The binder covered a helical surface of an ECF-subfamily RNA polymerase sigma-24 subunit from Odoribacteraceae, where aromatic and aliphatic side chains lay among acidic and basic ones. All structures and outcomes here were computed predictions, untested by experiment.

Target sequence: MQIPDSTICSLLNQGEEKGMEYLFTRYYKPLVLWAASFLNNIPQSEDLVQDFFIRLWEKRTQTSLQATTFKSFLYTSVRNLAFDRMEKKDPLRHATDLKSSDKAWEEYDTLEEEVLARVKNEIDKLPERSRQIMQCIYLQGLHYKETAAKLGISIATVNTLLVNALKKIRQAYPDITQNIILFLLLSDKKR

Starting antibody Fv: VH: EVQLVQSGAEVKKPGESLKISCKGSGYTFTSYLVGWVRQMPGKGLEWMGIIYSGLSIIRYSPSFQGQVTISADKSITTAYLQWSSLKASDTAMYYCARSGTNVPDAYWGQGTLVTVSS VL: DIVMTQTPLSSPVTLGQPASISCRSSQSLVDSYGIIWLSWLQQRPGQPPRLLIYDASNRFSGVPDRFSGSGAGTDFTLKISRVEAEDVGVYYCMQDVNVRPTFGGGTKVEIK

Backbone model:
């Protein structure tokens, strides 16, 4: 059920509406989970990705999309939009209940064991403080200030360490989502 | 030629439901946003929400979220604005407008006057 | 939401004289491609709104050249070089930079 990026790009470059249907089918759910890894807010992340898709369609005559860079373009664009919203609205990211949607769980279920093992290994390599921050935010659902208070560090330190930890994890798997992180943290939490 | 033709004026009582329509022609309906705009008597324009029927994406103004329902029927190229329970304060002129690539709100419907009184 | 503030609320003008309408946004209307998502609408008495200017300065098809738009960032101006009787009505600025349009409060242009 994987529509080739070359098909999506060709249709969008030609101004064919079917390109938007295929883009949505293949990329909507992963991009929402990607945005949520920064925003910690599924409804806001859905709004962000929908806005991005509408803007991409509106500007289809001004860009020349290439299949070889298409996936990177989508993920980078959504990340940049998420960062813009974080800087302007609320420097403290909110914990979200990412388990409220079957869509996020389906994304995790389709990952190959090799990918999951690679991401888990990167999580296991994180400094203890960074891992504690991730547990507070993803497992316990704490906000940044609650995390800062619990760990005896500044809110700025929580944000810096979390961003750096997520960067490292994304190096192992650029398509990582909060639900995948949550699941891996749950599985690491033995008995 | 691009046209947006709205349903006719309505006189209703508080508590009644209402669904008004905006039929688009002369363009590919699913390729453009259709927005709804309220104008209360003697007042300015207020954006209510938009629909991109190609992907069934609906976005509401915060002031209207939960107050109205926006929908479309692609097979008859028609967008709808709907109330489950009208209030006297819903008395207004309602416009649909087509937003498009690089030229937003280029085409407007003629308006639908909704009067809600006992 | 992006707040759009228009001034003046009313602009009585002698026929043949210029009119100038200002619009200020609460944040930049420039997208990542450098496009300025600011439009000007005209509403004549008893009629629906009509697009005059898009992208801050582009006249829509069929709009007389006495209408011009300018501005950047957050401050925009609509000018009518010589007001005619048919220009009576209310003028609105509108932004759509984030696919969530918002309008200014309107400026009424009328002949003295």
């Amino acid at each position: 059920m994987q529509i080739p990026d070359s098909t999506i790009c060709s249709l969008l470059n030609q101004g064919e509406e079917k390109g938007m249907e295929y883009l949505f089918t293949r990329y909507y759910k992963p991009l929402v989970l990607w945005a949520a890894s920064f925003l910690n807010n599924i409804p806001q992340s859905e709004d962000l990705v929908q806005d991005f898709f509408i803007r991409l369609w509106e500007k289809r005559t001004q860009t020349s999309l290439q299949a070889t860079t298409f996936k990177s373009f989508l993920y980078t664009s959504v990340r940049n939009l998420a960062f813009d919203r974080m800087e302007k609205k609320d420097p403290l990211r909110h914990a979200t209940d990412l388990k409220s949607s079957d869509k996020a769980w389906e994304e995790y279920d389709t990952l190959e064991e090799e990918v999951l093992a690679r991401v888990k290994n990167e999580i296991d390599k994180l400094p203890e403080r960074s891992r504690q921050i991730m547990q507070c935010i993803y497992l316990q659902g704490l906000h940044y200030k609650e995390t800062a208070a619990k760990l005896g560090i500044s809110i700025a330190t929580v944000n810096t360490l979390l961003v750096n930890a997520l960067k490292k994890i994304r190096q192992a798997y650029p398509d990582i989502t909060q639900n995948i992180i949550l699941f891996l943290l749950l599985s690491d939490k033995k008995r | 030629e691009v046209q947006l033709v709205q349903s006719g004026a309505e006189v209703k009582k508080p508590g009644e439901s209402l669904k008004i329509s905006c039929k688009g022609s002369g363009y590919t309906f699913t390729s453009y946003l259709v927005g709804w705009v309220r104008q209360m008597p003697g007042k300015g324009l207020e954006w209510m929400g938009i629909i991109y029927s190609g992907l069934s994406i609906i976005r509401y103004s915060p002031s209207f979220q939960g107050q109205v329902t926006i929908s479309a029927d692609k097979s008859i190229t028609t967008a709808y604005l709907q109330w489950s329970s009208l209030k006297a304060s819903d008395t207004a002129m309602y416009y649909c407008a087509r937003s498009g690539t690089n030229v937003p709100d280029a085409y407007w419907g003629q308006g639908t006057l909704v009067t809600v009184s006992s | 939401d992006i707040v759009m503030t228009q001034t003046p609320l009313s602009s009585p003008v002698t026929l043949g004289q210029p009119a100038s309408i200002s619009c200020r946004s609460s944040q930049s209307l420039v997208d990542s491609y450098g496009i300025i998502w600011l439009s000007w609408l005209q509403q004549r008495p008893g009629q629906p709104p009509r697009l005059l200017i898009y992208d801050a300065s582009n006249r829509f098809s069929g709009v007389p050249d006495r209408f011009s738009g300018s501005g950047a960032g957050t401050d925009f101006t609509l000018k009518i070089s010589r007001v005619e009787a048919e220009d009576v009505g209310v003028y609105y600025c509108m932004q759509d930079v984030n696919v969530r349009p918002t309008f200014g409060g309107g400026t009424k242009v009328e002949i003295k």

H: and L: mark the binder's heavy and light chains, and residues without a prefix belong to the target. Numbering is sequential along each chain. Each round began from the working design, the best found up to then.

## Round 1: H:Asn102

With serine in place of H:Asn102, predicted affinity slipped. This CDR-H3 asparagine had only grazed Glu58, Thr61 and Gln62, yet the variant could not be placed reliably on the target. Such light contacts did not explain the loss. The swap was dropped.

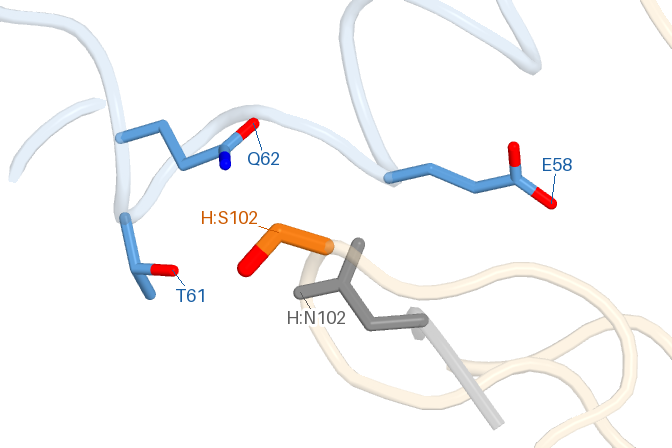
Serine (orange) in place of H:Asn102 (gray), with the target's Glu58, Thr61 and Gln62 in blue. Each close-up shows one of several predicted models, with close polar atoms joined by dashes; the description keeps to bonds found in a majority of the models.

## Round 2: H:Leu55 and H:Thr101

Modeling suggested that valine in place of H:Leu55, with alanine in place of H:Thr101, greatly loosened binding. The leucine, in CDR-H2, had rested on Met20 and Phe24, while the threonine, in CDR-H3, brushed Glu58 and Arg60. No dependable pose emerged. The shorter valine may have failed to reach the hydrophobic pair, but the swaps were not tested separately. Both were discarded.

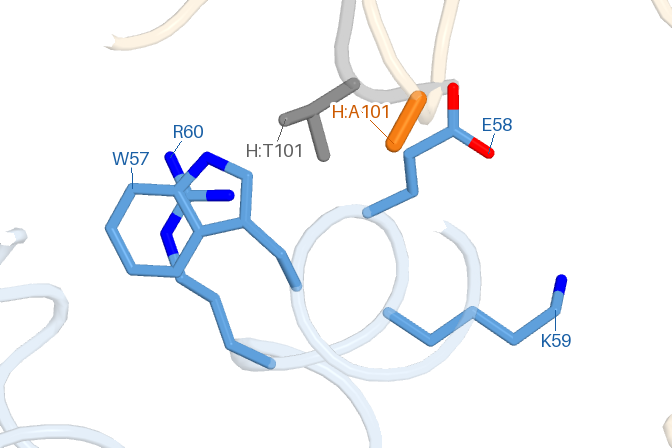
Alanine in place of H:Thr101, overlaid on the earlier pose beside Trp57, Glu58, Lys59 and Arg60.

## Round 3: H:Tyr52, H:Thr101 and L:Ser32

The form with phenylalanine in place of H:Tyr52, glycine in place of H:Thr101 and isoleucine in place of L:Ser32 was predicted to outperform the working design, and replaced it. H:Phe52 stayed against Trp57, and H:Gly101 skimmed Glu58. In CDR-L1, where serine had lacked a steady partner, L:Ile32 met the target's Phe52 and Phe73. The salt bridge to Arg55 passed from L:Asp31 to L:Asp96. Added hydrophobic burial plausibly helped, though this round singled out no swap.

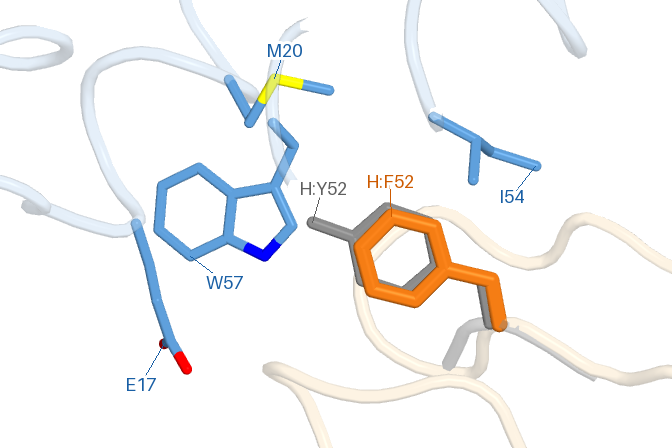
Phenylalanine in place of H:Tyr52, with Glu17, Met20, Ile54 and Trp57.

## Round 4: CDR-L1 and CDR-L3

Asparagine in place of both L:Ile32 and L:Tyr33, threonine in place of L:Ile35 and glycine in place of L:Asn98 were together predicted to disfavor complex formation. The three CDR-L1 residues had between them covered Phe52, Lys59, Thr63 and Phe73, whereas their small polar replacements made glancing contacts at most. H:Asn102 also came off Gln62, while L:Gly98 changed little. Lost packing seemed the likely cause, and nothing was kept.

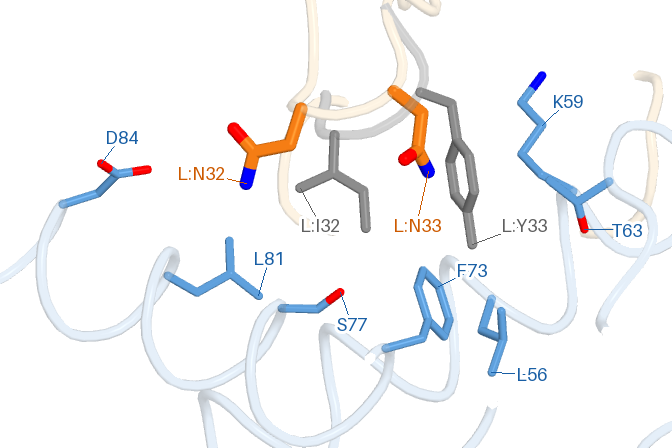
Asparagines in place of L:Ile32 and L:Tyr33, near Lys59, Thr63, Phe73, Leu81 and Asp84.

## Round 5: H:Leu55 and L:Asn98

For aspartate in place of both H:Leu55 and L:Asn98, the prediction was a steep decline in affinity. The complex had no trustworthy arrangement. In the old pose, one carboxylate would have faced Met20 and Phe24, and the other would have lain near Asp51. Either burying a charge or pairing like charges could have been costly. The working design stood.

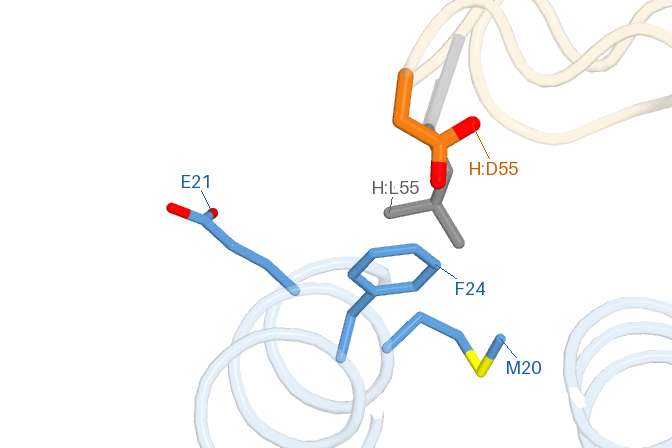
Aspartate in place of H:Leu55, overlaid on the earlier pose beside Met20, Glu21 and Phe24.

## Round 6: H:Phe29 and H:Leu55

When the binder carried aspartate in place of H:Phe29 and tyrosine in place of H:Leu55, its expected affinity rose. Tyrosine preserved the packing on Met20 and Phe24 and added a hydrogen bond to the Glu21 backbone, apparently suiting a greasy patch with a polar rim. H:Asp29, in CDR-H1, only brushed Arg60. Elsewhere, L:Asp55 gained a salt bridge to Lys59 as L:Tyr33 left Lys59 and Thr63. Both swaps went forward, sharing the credit.

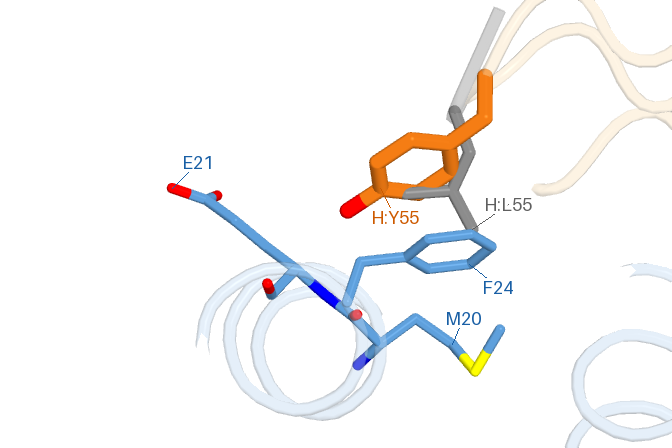
Tyrosine in place of H:Leu55, with Met20, Glu21 and Phe24.

## Round 7: H:Asp29, H:Arg59 and L:Arg100

With serine in place of H:Asp29, alanine in place of H:Arg59 and isoleucine in place of L:Arg100, computed affinity fell sharply. H:Arg59, in CDR-H2, had formed salt bridges with Asp47 and Asp51 and a hydrogen bond with Gln50, while the other two hardly touched the target. Removing that network was the most plausible reason the variant found no convincing pose. All three swaps were abandoned.

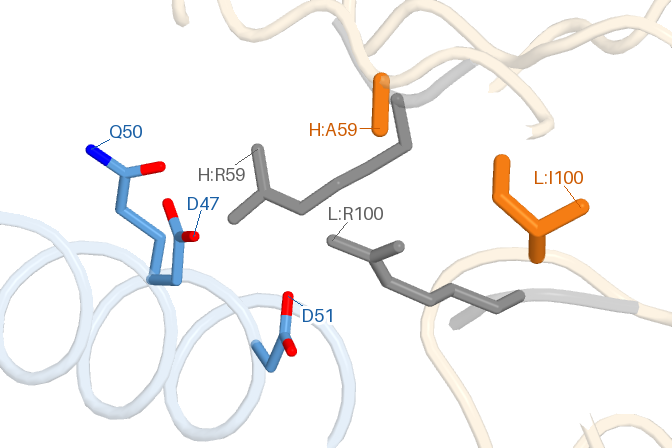
Alanine in place of H:Arg59 and isoleucine in place of L:Arg100, overlaid on the earlier pose beside Asp47, Gln50 and Asp51.

## Round 8: L:Asn98

The modeled complex suggested that glutamine in place of L:Asn98 left binding about the same. The longer amide came within reach of Arg55 and Lys88 as well as Asp51, but every contact was faint, as might be expected at a peripheral CDR-L3 position. Asparagine stayed.

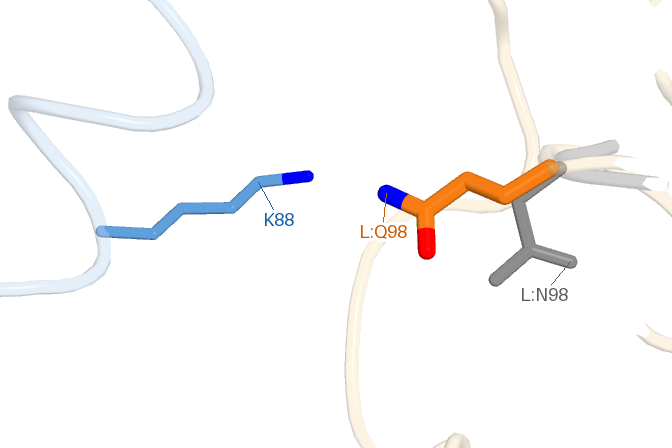
Glutamine in place of L:Asn98, with Lys88.

## Round 9: H:Ser31

The form with leucine in place of H:Ser31 was predicted to bind better than the working design. Serine had hydrogen-bonded to Glu17 and leaned on Trp57. Leucine lay across Glu17, Met20 and Trp57, so broader nonpolar contact from CDR-H1 apparently outweighed the loss of the hydroxyl. This single swap was kept.

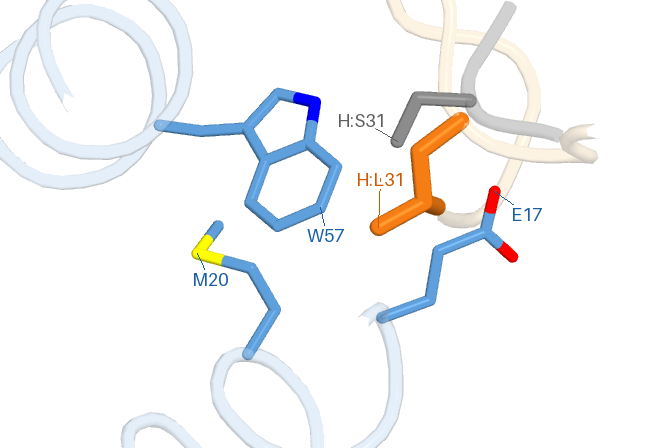
Leucine in place of H:Ser31, with Glu17, Met20 and Trp57.

## Round 10: H:Arg59 and L:Tyr33

Threonine in place of both H:Arg59 and L:Tyr33 likely disfavored complex formation, according to the model. Short and neutral, H:Thr59 lost the bonds to Asp47, Gln50 and Asp51, retaining just a faint touch on the last. L:Thr33 still met Phe73 but lacked tyrosine's hydrogen bond to Ser77. The missing salt bridges looked the larger cost, though this was not isolated. Neither swap was retained.

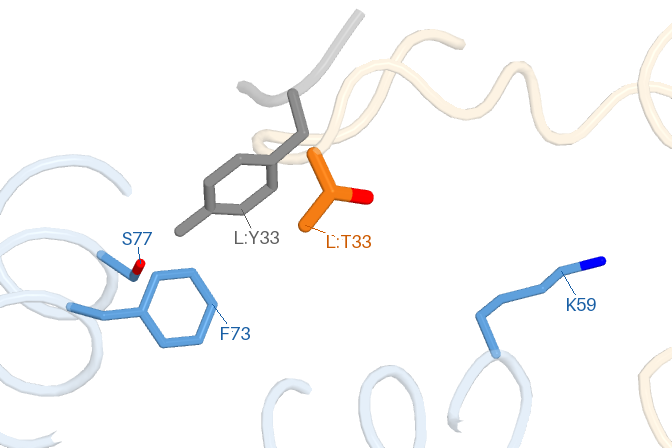
Threonine in place of L:Tyr33, with Lys59, Phe73 and Ser77.

## Round 11: CDR-H2, CDR-L1 and CDR-L3

For threonine in place of H:Ser53, asparagine in place of L:Tyr33, glutamate in place of L:Ile35 and glycine in place of L:Pro101, the prediction was improved affinity. The contacts offered little explanation. H:Thr53 and L:Gly101, like their predecessors, had no steady partner. L:Asn33 held Phe73 without bonding to Ser77, and L:Glu35 traded packing on Lys59 for slight contact with Lys59 and Gln62. The visible gain was L:Trp37 settling against Glu58. All four swaps entered the working design.

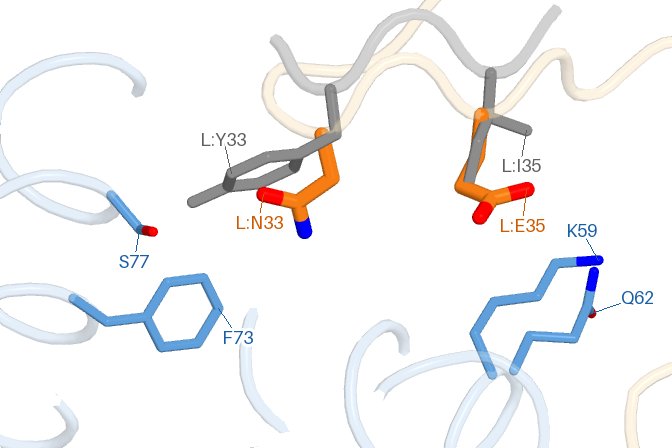
Asparagine in place of L:Tyr33 and glutamate in place of L:Ile35, with Lys59, Gln62, Phe73 and Ser77.

## Round 12: H:Phe52

When the binder carried tyrosine in place of H:Phe52, its expected affinity plunged. Phenylalanine had nestled among Met20, Ile54 and Trp57, and tyrosine kept only the last two. This reversal isolated one swap from round 3, and suggested that a hydroxyl fitted poorly in this nonpolar site. Phenylalanine remained.

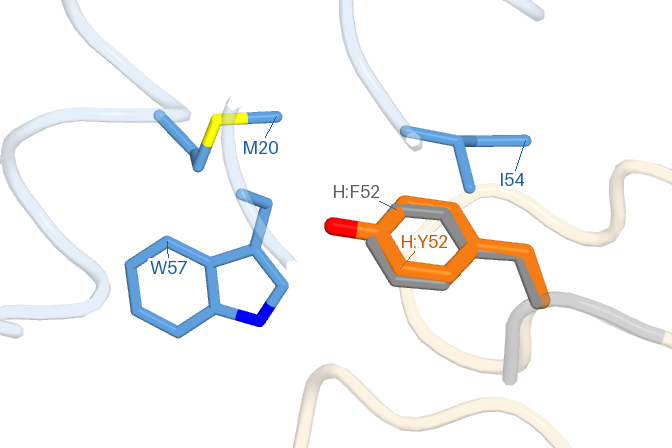
Tyrosine in place of H:Phe52, with Met20, Ile54 and Trp57.

## Round 13: CDR-H1, CDR-H2 and CDR-L1

With isoleucine in place of H:Asp29, phenylalanine in place of H:Leu31, leucine in place of H:Ile57 and proline in place of L:Asn33, predicted affinity dropped steeply. The contacts did not show why. The last three positions kept their partners, and H:Ile29 even removed a like charge near Glu17. Loop strain or a poorer fit was conceivable. The set was discarded.

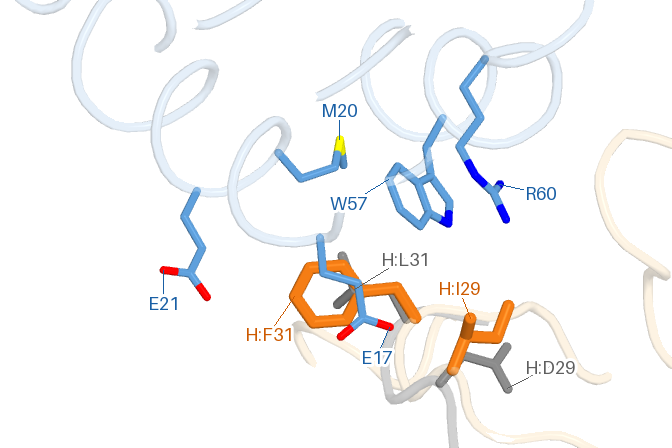
Phenylalanine in place of H:Leu31 and isoleucine in place of H:Asp29, with Glu17, Met20, Glu21, Trp57 and Arg60.

## Round 14: CDR-H1, CDR-H2 and CDR-L3

Modeling suggested that phenylalanine in place of H:Leu33, arginine in place of H:Phe52, leucine in place of H:Tyr55 and glycine in place of L:Asp96 severely weakened binding. No reliable complex formed, leaving only the old contacts as clues. Arginine would have brought charge among Met20, Ile54 and Trp57, and H:Phe33 might have crowded Ile54 and Glu58. The side chains that bonded to Glu21 and Arg55 were also gone. None of these swaps survived.

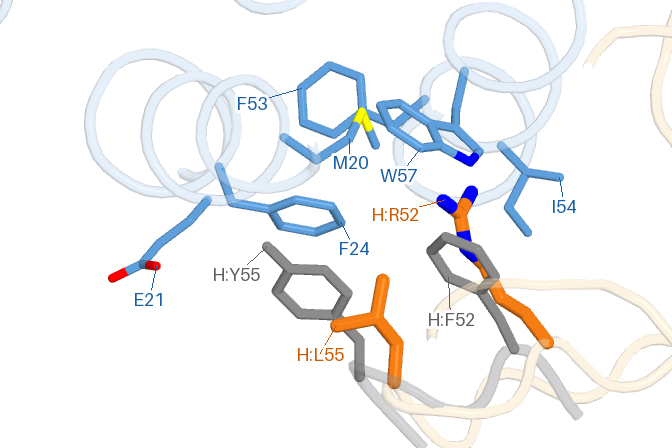
Arginine in place of H:Phe52 and leucine in place of H:Tyr55, with Met20, Glu21, Phe24, Phe53, Ile54 and Trp57.

## Round 15: CDR-H2, CDR-H3 and CDR-L3

The form with lysine in place of H:Arg59, arginine in place of H:Gly101, tyrosine in place of L:Val99 and asparagine in place of L:Arg100 was predicted to perform far worse. Lysine kept both salt bridges but lost Gln50, and H:Arg101 sat near the like-charged Arg60. The bridges from L:Arg100 to Asp51 and L:Asp96 to Arg55 disappeared. A hydrogen bond from L:Tyr99 to Glu58 and new bridges elsewhere evidently did not compensate, and the working design was unchanged.

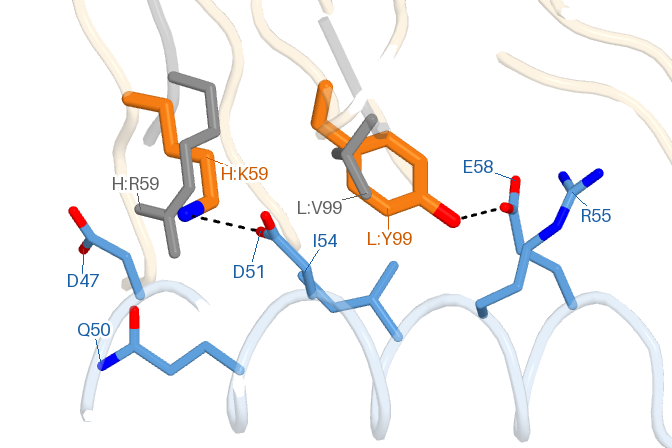
Tyrosine in place of L:Val99 and lysine in place of H:Arg59, with Asp47, Gln50, Asp51, Ile54, Arg55 and Glu58.

## The design and its interface

The best design came from round 11 and also carried the swaps of rounds 3, 6 and 9. It was predicted to bind far better than the start, with a confidently modeled interface.

Final sequence: VH: EVQLVQSGAEVKKPGESLKISCKGSGYTDTLYLVGWVRQMPGKGLEWMGIIFTGYSIIRYSPSFQGQVTISADKSITTAYLQWSSLKASDTAMYYCARSGGNVPDAYWGQGTLVTVSS VL: DIVMTQTPLSSPVTLGQPASISCRSSQSLVDINGEIWLSWLQQRPGQPPRLLIYDASNRFSGVPDRFSGSGAGTDFTLKISRVEAEDVGVYYCMQDVNVRGTFGGGTKVEIK

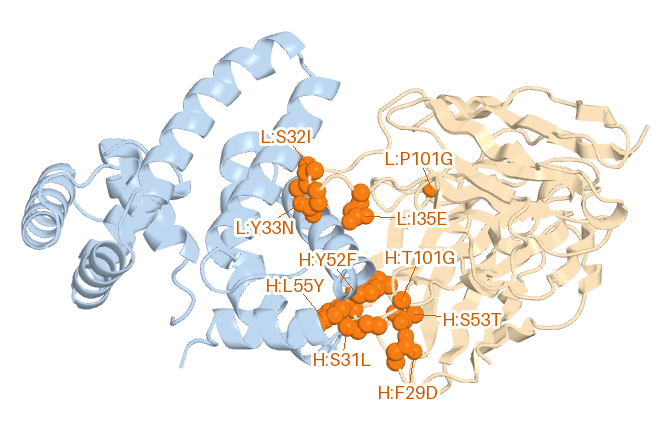
The whole final complex, with the target pale blue, the binder pale orange and side chains that differ from the start as orange spheres.

The predictions favored nonpolar cover over Met20, Phe24, Ile54 and Trp57. Single swaps supported phenylalanine at H:52 and leucine at H:31, flanked by H:Leu33, H:Ile57 and H:Tyr55, which also bonded to the Glu21 backbone. Asparagine was preferred to serine at H:102, where it ultimately engaged Lys59 and Gln62.

Around that core, on the weaker evidence of combined swaps, the predictions favored complementary charge: H:Arg59 for Asp47 and Asp51, L:Arg100 for Asp51, and L:Asp96 for Arg55. They also favored a hydrophobic residue at L:32, which ended against Ser77 and Leu81, while L:33 could contact Phe73 without being aromatic. The changes to avoid appeared to be a hydroxyl or charge at H:52, a short or acidic side chain at H:55, and a small neutral one at H:59.